# Designing a minibinder for an Amycolatopsis HEPN domain protein

The target is a SAV-6107-like HEPN domain-containing protein from Amycolatopsis.

Target sequence: MPNMSVSERPEKSLAWNLHVELASRISAVRLGPDEGLLSEALSSLYQVFTEARRALAEHPPERSLTSDSLHQVVFRLLNDGLRPFLAKWHPLLDAHLERRPSRASQFEHERAWDQAGQLRAELAELQVLLRDATERLAELAGAGSLLMAVR

Starting binder: SDEEEDLELSKEIEDALEKLEKGEIELDEEVFDYIEEKIDKMKAKQAKTLKKSLNAFYEMYKEDGADEDLVETFVNYTRLILPIPFDDYYENNQ

The predicted pose of the binder on its target:
Amino acid sequence: MPNMSVSERPEKSLAWNLHVELASRISAVRLGPDEGLLSEALSSLYQVFTEARRALAEHPPERSLTSDSLHQVVFRLLNDGLRPFLAKWHPLLDAHLERRPSRASQFEHERAWDQAGQLRAELAELQVLLRDATERLAELAGAGSLLMAVR
Amino acid sequence: SDEEEDLELSKEIEDALEKLEKGEIELDEEVFDYIEEKIDKMKAKQAKTLKKSLNAFYEMYKEDGADEDLVETFVNYTRLILPIPFDDYYENNQ
């Protein structure tokens, strides 16, 4: 397989791989008002977290670290954004889902949850962080972003 | 269970990371040995990756000691890899 110019710089190759992974999942976690399943959004966010965790763990950082380095961008997103969000909302939503009546659809049950609005508001804030990190990863890779038409 | 033991080990490591982050302890050989001991007991799939990462940071530490940037990166990197309470839920649910 031919070598790519990005492959000559492991950090750039990792940045691009992470960008692709995040970009592919951002649309899956975007929810409009009263749209989609909260449980699916949480599952998609977990997949972003665990895939980024795996990718980063396979490329330990080099000595030259900065606040704008690949690792720092990803650490802030994952440890300051995704992990606290999941730690808060996963147990709360799970407890609500355990109370679903057998005749109620999961969609209607989630929409009736009194904390759904707060979750969606915090998810919207997290989405901004996700997009910012995803764009920063493309810049670190020296490439264009796959999020070109995001609205 | 193995998952409960791994999460307890993960919590013990996280407690040390918090102290490092707050400057309550310094990153030194005793801290590396403490964390290594916990990783060596861990059965989670993350244990191998944690051990490899710990060794890489230990080599950096041996070369030039621990400055603020190394400590911050070590804390964040290790915290990222540690098993979390929700791994089992999302990995086992259909």
């Amino acid at each position: 397989m031919p070598n790519m110019s990005v492959s000559e710089r492991p950090e750039k190759s990792l940045a691009w791989n992470l960008h692709v992974e995040l970009a592919s999942r951002i649309s899956a976690v975007r929810l409009g008002p009263d749209e989609g399943l909260l449980s699916e959004a949480l599952s998609s966010l977990y997949q972003v977290f665990t895939e980024a965790r795996r990718a980063l763990a396979e490329h330990p950082p080099e000595r030259s670290l900065t606040s704008d380095s690949l690792h720092q961008v990803v650490f802030r997103l994952l440890n300051d954004g995704l992990r606290p969000f999941l730690a808060k909302w996963h147990p709360l939503l799970d407890a609500h889902l355990e109370r679903r009546p057998s005749r109620a659809s999961q969609f209607e049950h989630e929409r009736a949850w009194d904390q759904a609005g707060q979750l969606r508001a915090e998810l919207a804030e997290l989405q901004v962080l996700l997009r910012d990190a995803t764009e920063r990863l493309a810049e670190l890779a020296g490439a264009g972003s796959l999020l070109m038409a995001v609205r | 269970s193995d998952e409960e033991e791994d999460l307890e080990l993960s919590k013990e490591i996280e407690d040390a990371l918090e102290k490092l982050e707050k400057g309550e302890i310094e990153l030194d050989e005793e801290v590396f040995d403490y964390i290594e001991e916990k990783i060596d007991k861990m059965k989670a799939k993350q244990a191998k990756t944690l051990k490899k990462s710990l060794n890489a940071f230990y080599e950096m530490y041996k070369e030039d000691g621990a400055d603020e940037d190394l400590v911050e990166t070590f804390v964040n990197y290790t915290r990222l890899i540690l098993p979390i309470p929700f791994d089992d839920y999302y990995e086992n649910n259909q």

All structures and outcomes here are computed predictions, untested by experiment.

## 1. T49I/D69W

The binder's Thr49 touches target Ala57, while Asp69 has no steady partner. What do more hydrophobic side chains do here?

Prediction: The pair is neutral, so the starting binder remains the current lead. Ile49 keeps the same contact, and Trp69 reaches target Glu62 and Arg63 without evident gain.

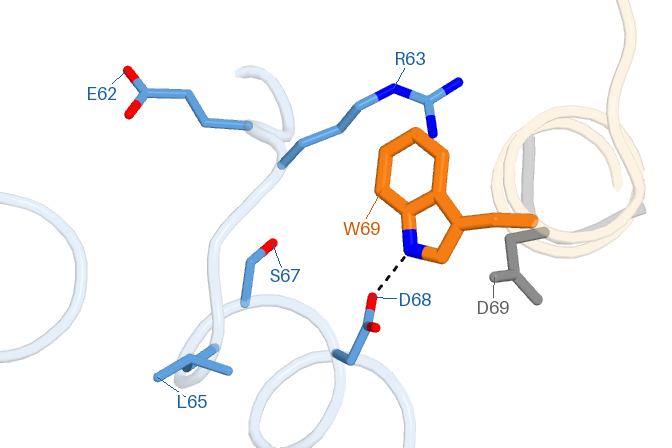
D69W near target Glu62, Arg63 and Asp68, with the old side chain gray, the new one orange and target residues blue. These views use one predicted model apiece and draw its polar contacts as dashes; only those that persist from model to model count as bonds in the text.

## 2. E59D/T73P

Binder Glu59 makes no lasting contact; Thr73, in helix 4, rests against target Pro61 and Leu65. How do a shorter acid and a proline fare?

Prediction: Binding weakens. Asp59 stays unengaged, Pro73 keeps only Leu65, and binder Tyr77 and Leu80 lose some packing. Proline lacks a backbone NH and may distort the helix.

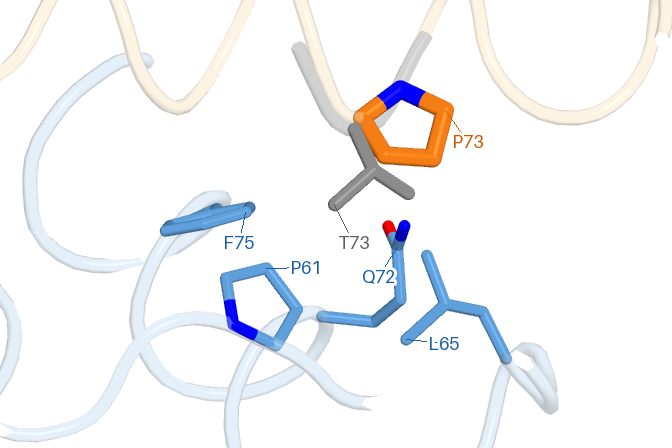
T73P beside target Pro61 and Leu65.

## 3. A56F/G65L

Neither Ala56 in the binder's helix 3 nor Gly65 in the following loop steadily touches the target. What happens when both grow?

Prediction: The mutations are deleterious. Phe56 reaches target Pro60 and Leu65 finds no partner, while binder Thr49, Phe57 and Leu80 lose contacts. The bulk may displace helix 3, or the loop may need glycine's flexibility.

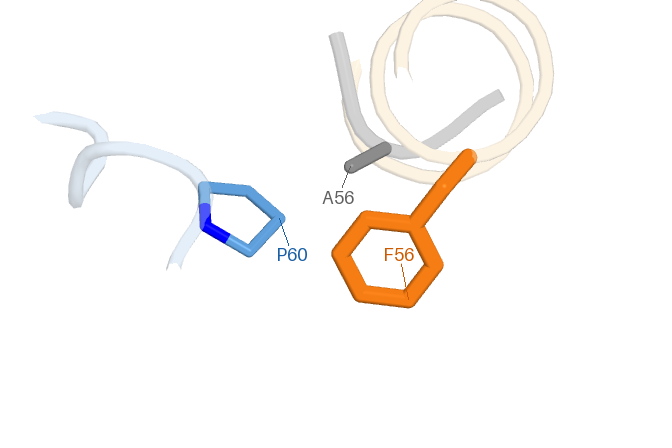
A56F beside target Pro60.

## 4. Y77E/D87K

Binder Tyr77 hydrogen-bonds to the backbone of target Leu56 and Ala57 and nestles among Leu56, Pro60, Pro61, His71 and Phe75. Binder Asp87 forms a salt bridge with target Arg53 and a hydrogen bond with Tyr46. What follows from adding one charge and reversing another?

Prediction: Affinity is far lower, and no reliable binding pose emerges. Glutamate in a largely nonpolar pocket and lysine facing arginine are both plausible causes.

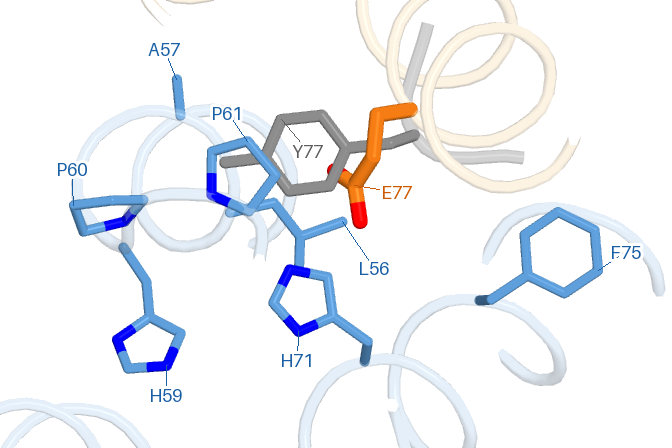
Y77E with target Leu56, Pro60, Pro61 and Phe75.

## 5. A56L/G65W

How do the binder's noncontacting Ala56 and Gly65 respond to leucine and tryptophan?

Prediction: This pair is harmful too. Leu56 meets target Pro60 and Pro61, and Trp65 meets Arg63, but binder Thr49 leaves target Ala57. Despite the new contacts, at least one position seems to prefer a small residue.

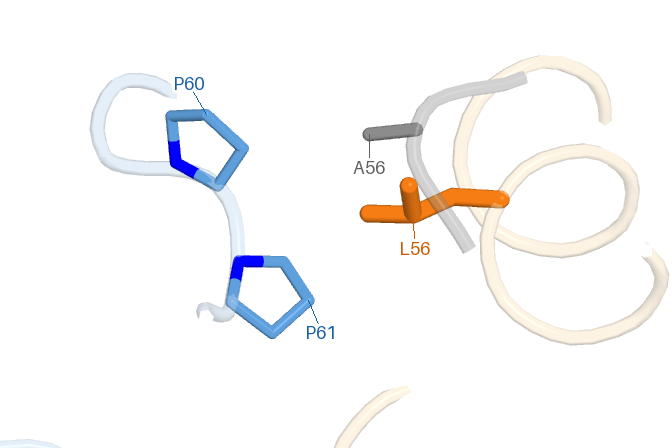
A56L beside target Pro60 and Pro61.

## 6. L80E/I84V

Binder Leu80 lies among target Phe49, Arg53, Leu56, Phe75 and Leu78, and Ile84 also touches Phe49. What do an acid and a smaller branch do?

Prediction: The change is harmless but does not displace the current lead. Val84 retains Phe49. Glu80 keeps Leu56, Phe75 and Leu78, adding a hydrogen bond to target Asn79 and a salt bridge to Arg83, which may offset the cost of its charge.

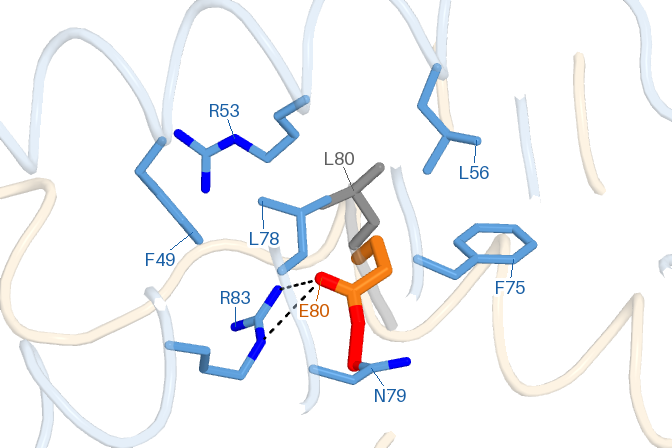
L80E with target Leu56, Phe75, Asn79 and Arg83.

## 7. M60L/E91D

Binder Met60 lies along target Glu62 and Arg63, and Glu91 hydrogen-bonds to target Tyr46. Does shortening them matter?

Prediction: Affinity is lower. Leu60 only grazes Arg63 and Asp91 hardly reaches Tyr46, suggesting that length matters at one or both positions.

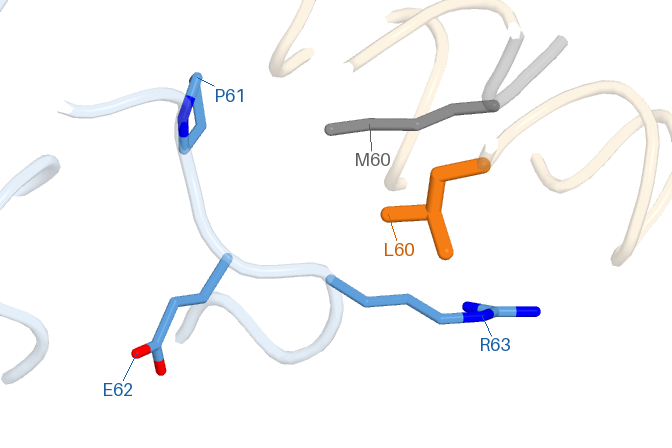
M60L beside target Glu62 and Arg63.

## 8. G65N/Y77H

Binder Gly65 has no steady partner, whereas Tyr77 fills the pocket between target Leu56, Pro61 and Phe75. How do asparagine and histidine compare?

Prediction: They weaken binding. Asn65 gains nothing, and His77 still touches those three residues but loses Pro60, His71 and both backbone hydrogen bonds. Its ring may be too small, although losing glycine could contribute.

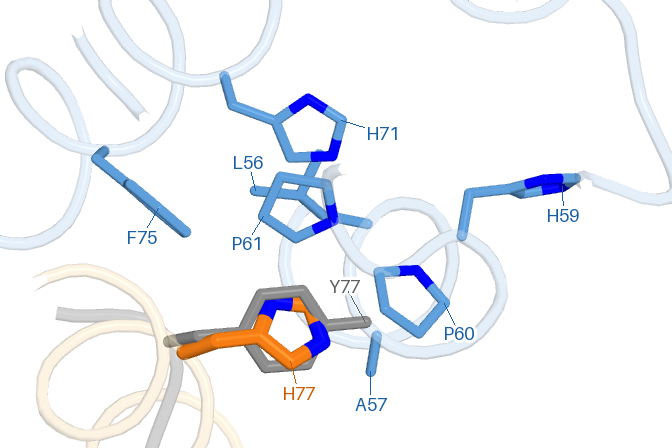
Y77H with target Leu56, Pro61 and Phe75.

## 9. M60F/Y77W

What if binder Met60, beside target Glu62 and Arg63, and Tyr77, in its pocket, both take larger rings?

Prediction: The effect is neutral, and the current lead stands. Phe60 adds target Pro61. Trp77 loses Leu56 and the hydrogen bonds but keeps Pro60, Pro61, His71 and Phe75, so broad aromatic contact may compensate.

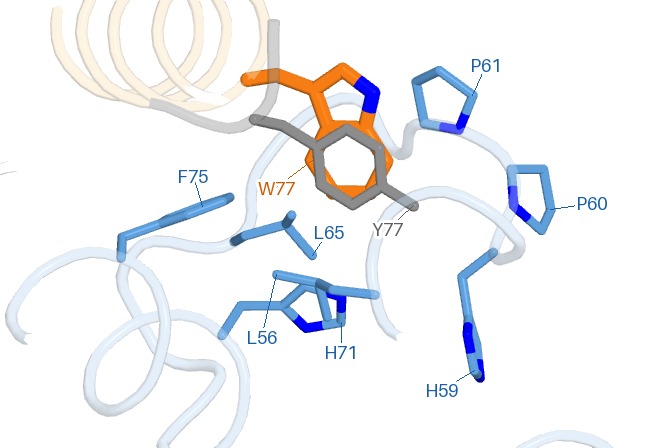
Y77W with target Pro60, Pro61, His71 and Phe75.

## 10. L80Y/D87Q

Binder Leu80 occupies the patch around target Leu56 and Phe75, while Asp87 engages Arg53 and Tyr46. What do a phenol and a neutral amide bring?

Prediction: The pair is strongly deleterious. Tyr80 hydrogen-bonds to target Arg53 and Phe75 but loses Phe49, and Gln87 only brushes its partners. The missing salt bridge, a crowded ring or both may be responsible.

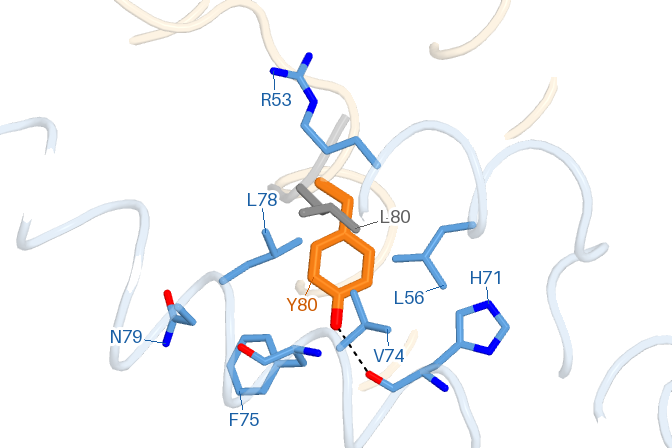
L80Y with target Arg53, Leu56, Phe75 and Leu78.

## 11. R79A/I81D

In helix 4, binder Arg79 touches target Asn79, and Ile81 touches Ala57. What comes of trimming one and charging the other?

Prediction: Binding is much weaker, with no dependable pose. Aspartate may be costly to bury beside Ala57, but the loss of arginine cannot be judged separately.

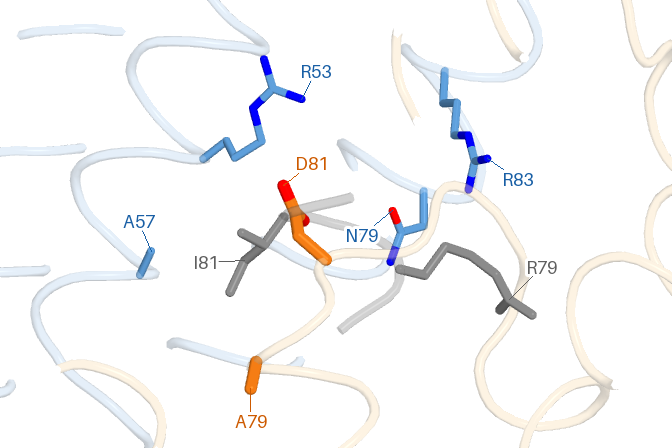
R79A/I81D laid onto the earlier design's pose, near target Arg53, Ala57, Asn79 and Arg83.

## 12. F57Y/F86W

Binder Phe57 meets target Pro61, and Phe86 covers target Leu86, Ala87, His90 and Pro91. Does the choice of ring matter?

Prediction: Affinity is essentially unchanged, as is the current lead. Tyr57 adds a hydrogen bond to the backbone of target Glu62, while Trp86 gives up Pro91. Both sites appear to accept another aromatic.

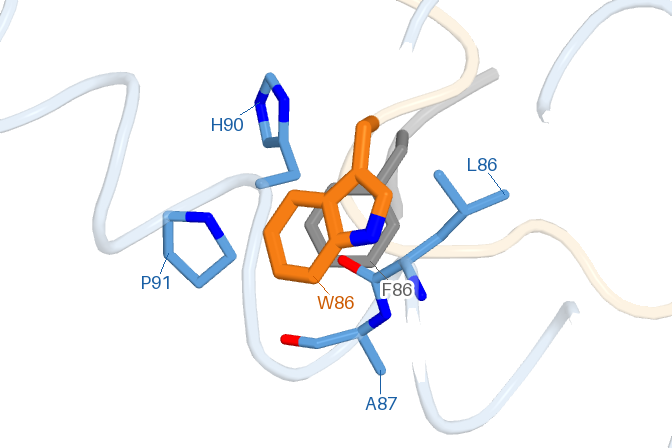
F86W with target Leu86, Ala87, His90 and Pro91.

## 13. L80H/D87W

What if rings replace both binder Leu80, on the target's hydrophobic patch, and Asp87, the partner of target Arg53?

Prediction: The mutations are harmful. His80 hydrogen-bonds to target Arg53 and Asn79 but leaves Phe49, Leu56 and Phe75. Trp87 touches target Tyr46 and Leu86 and cannot form the salt bridge. Either loss could account for the result.

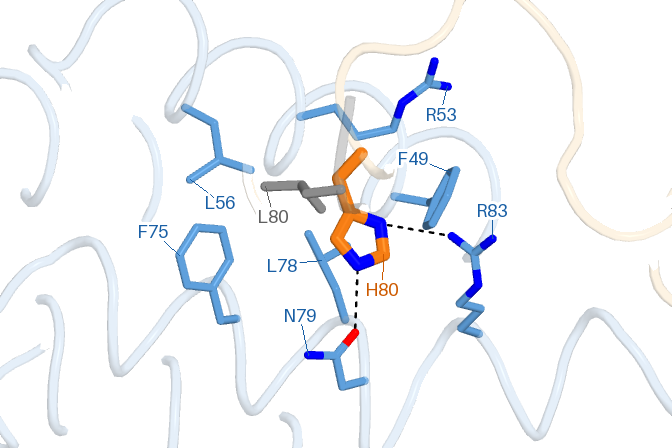
L80H with target Arg53, Leu56, Leu78 and Asn79.

## 14. Y77L/Y90I

Binder Tyr77 sits by target Pro61 and Phe75. Tyr90, in helix 5, spans target Leu42, Ser43 and Tyr46 and hydrogen-bonds to His90. How do aliphatic replacements behave?

Prediction: Binding weakens sharply. Leu77 keeps only Pro61 and Phe75, and Ile90 only Tyr46. These smaller side chains probably leave gaps, and neither can replace tyrosine's hydrogen bonds.

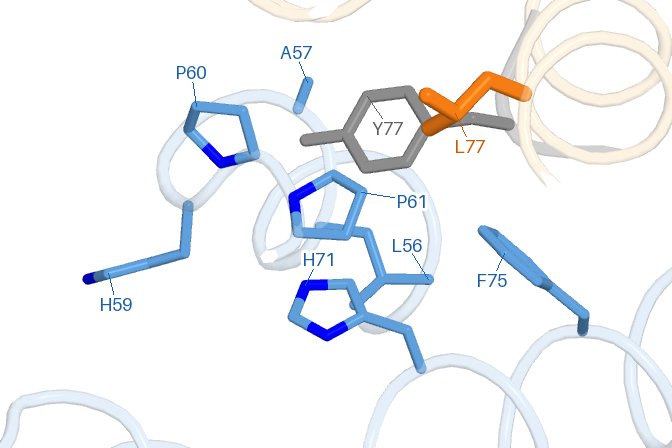
Y77L with target Leu56, Pro61 and Phe75.

## 15. L80I/I81F

Binder Leu80 contacts the patch around target Leu56 and Phe75, while Ile81 touches only Ala57. What do an isomer and a ring do?

Prediction: The pair is beneficial and becomes the current lead. Ile80 keeps its neighbors except Phe49 and gains a backbone hydrogen bond to target Arg53. Phe81 spreads across Arg53, Leu56 and Ala57. Fuller nonpolar coverage is a likely reason, though neither mutation is tried alone.

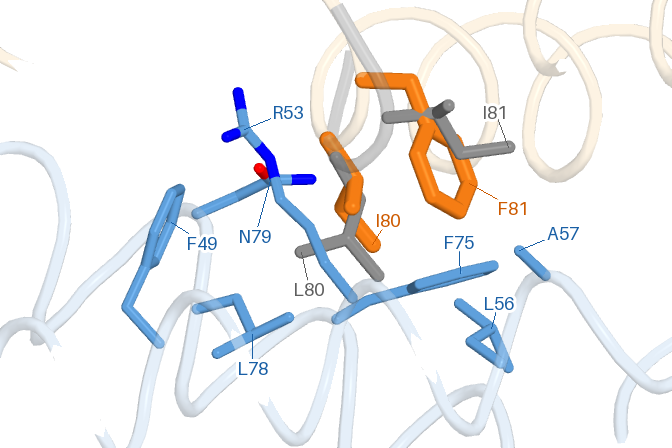
L80I/I81F with target Arg53, Leu56, Ala57 and Phe75.

## 16. E5K/E59K

In the current lead, Glu5 in helix 1 and Glu59 in helix 3 have no steady target contacts. What does reversing their charges do?

Prediction: Affinity is higher, and this design takes the lead. Neither lysine engages the target. Binder Glu72 gains a hydrogen bond to target Thr66, while Tyr77 and Leu82 each lose one. The contacts do not explain the gain; reducing the binder's excess negative charge might.

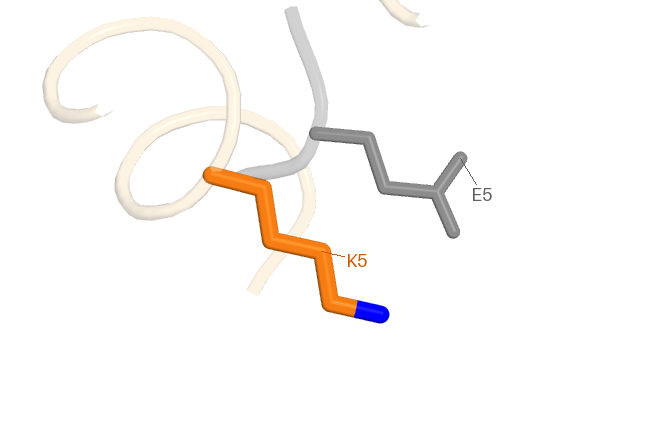
E5K, with no target residue close enough to be drawn.

## What the target wants

The best design carries E5K/E59K/L80I/I81F and is predicted to bind far more strongly than the start.

Final binder: SDEEKDLELSKEIEDALEKLEKGEIELDEEVFDYIEEKIDKMKAKQAKTLKKSLNAFYKMYKEDGADEDLVETFVNYTRIFLPIPFDDYYENNQ

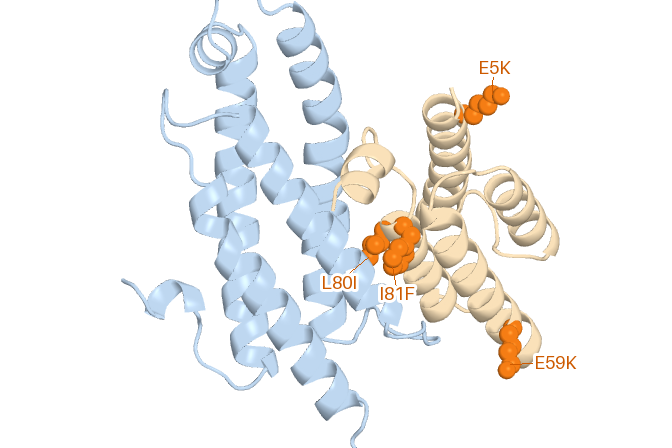
The final complex, with the target pale blue, the binder pale orange and the changed side chains as orange spheres.

The predictions favor an interface centered on the binder's helix 4: a large aromatic at 77 by target Pro61 and Phe75, with isoleucine at 80 and phenylalanine at 81 covering the surface around target Leu56. On one flank, they favor an aromatic at 86, Asp87 paired with target Arg53, and Tyr90 against target Tyr46 and His90. On the other, they favor an aromatic at 57 and methionine or phenylalanine at 60 along the target's Pro61–Arg63 loop. Away from the interface, lysines at 5 and 59 are jointly predicted to help.

The predictions discourage bulk at binder position 56, replacing Gly65 or Asp87, proline at 73, smaller residues at 77 or 90, tyrosine or histidine at 80, and aspartate at 81. Because every mutation comes with a partner, each single-position preference remains an inference.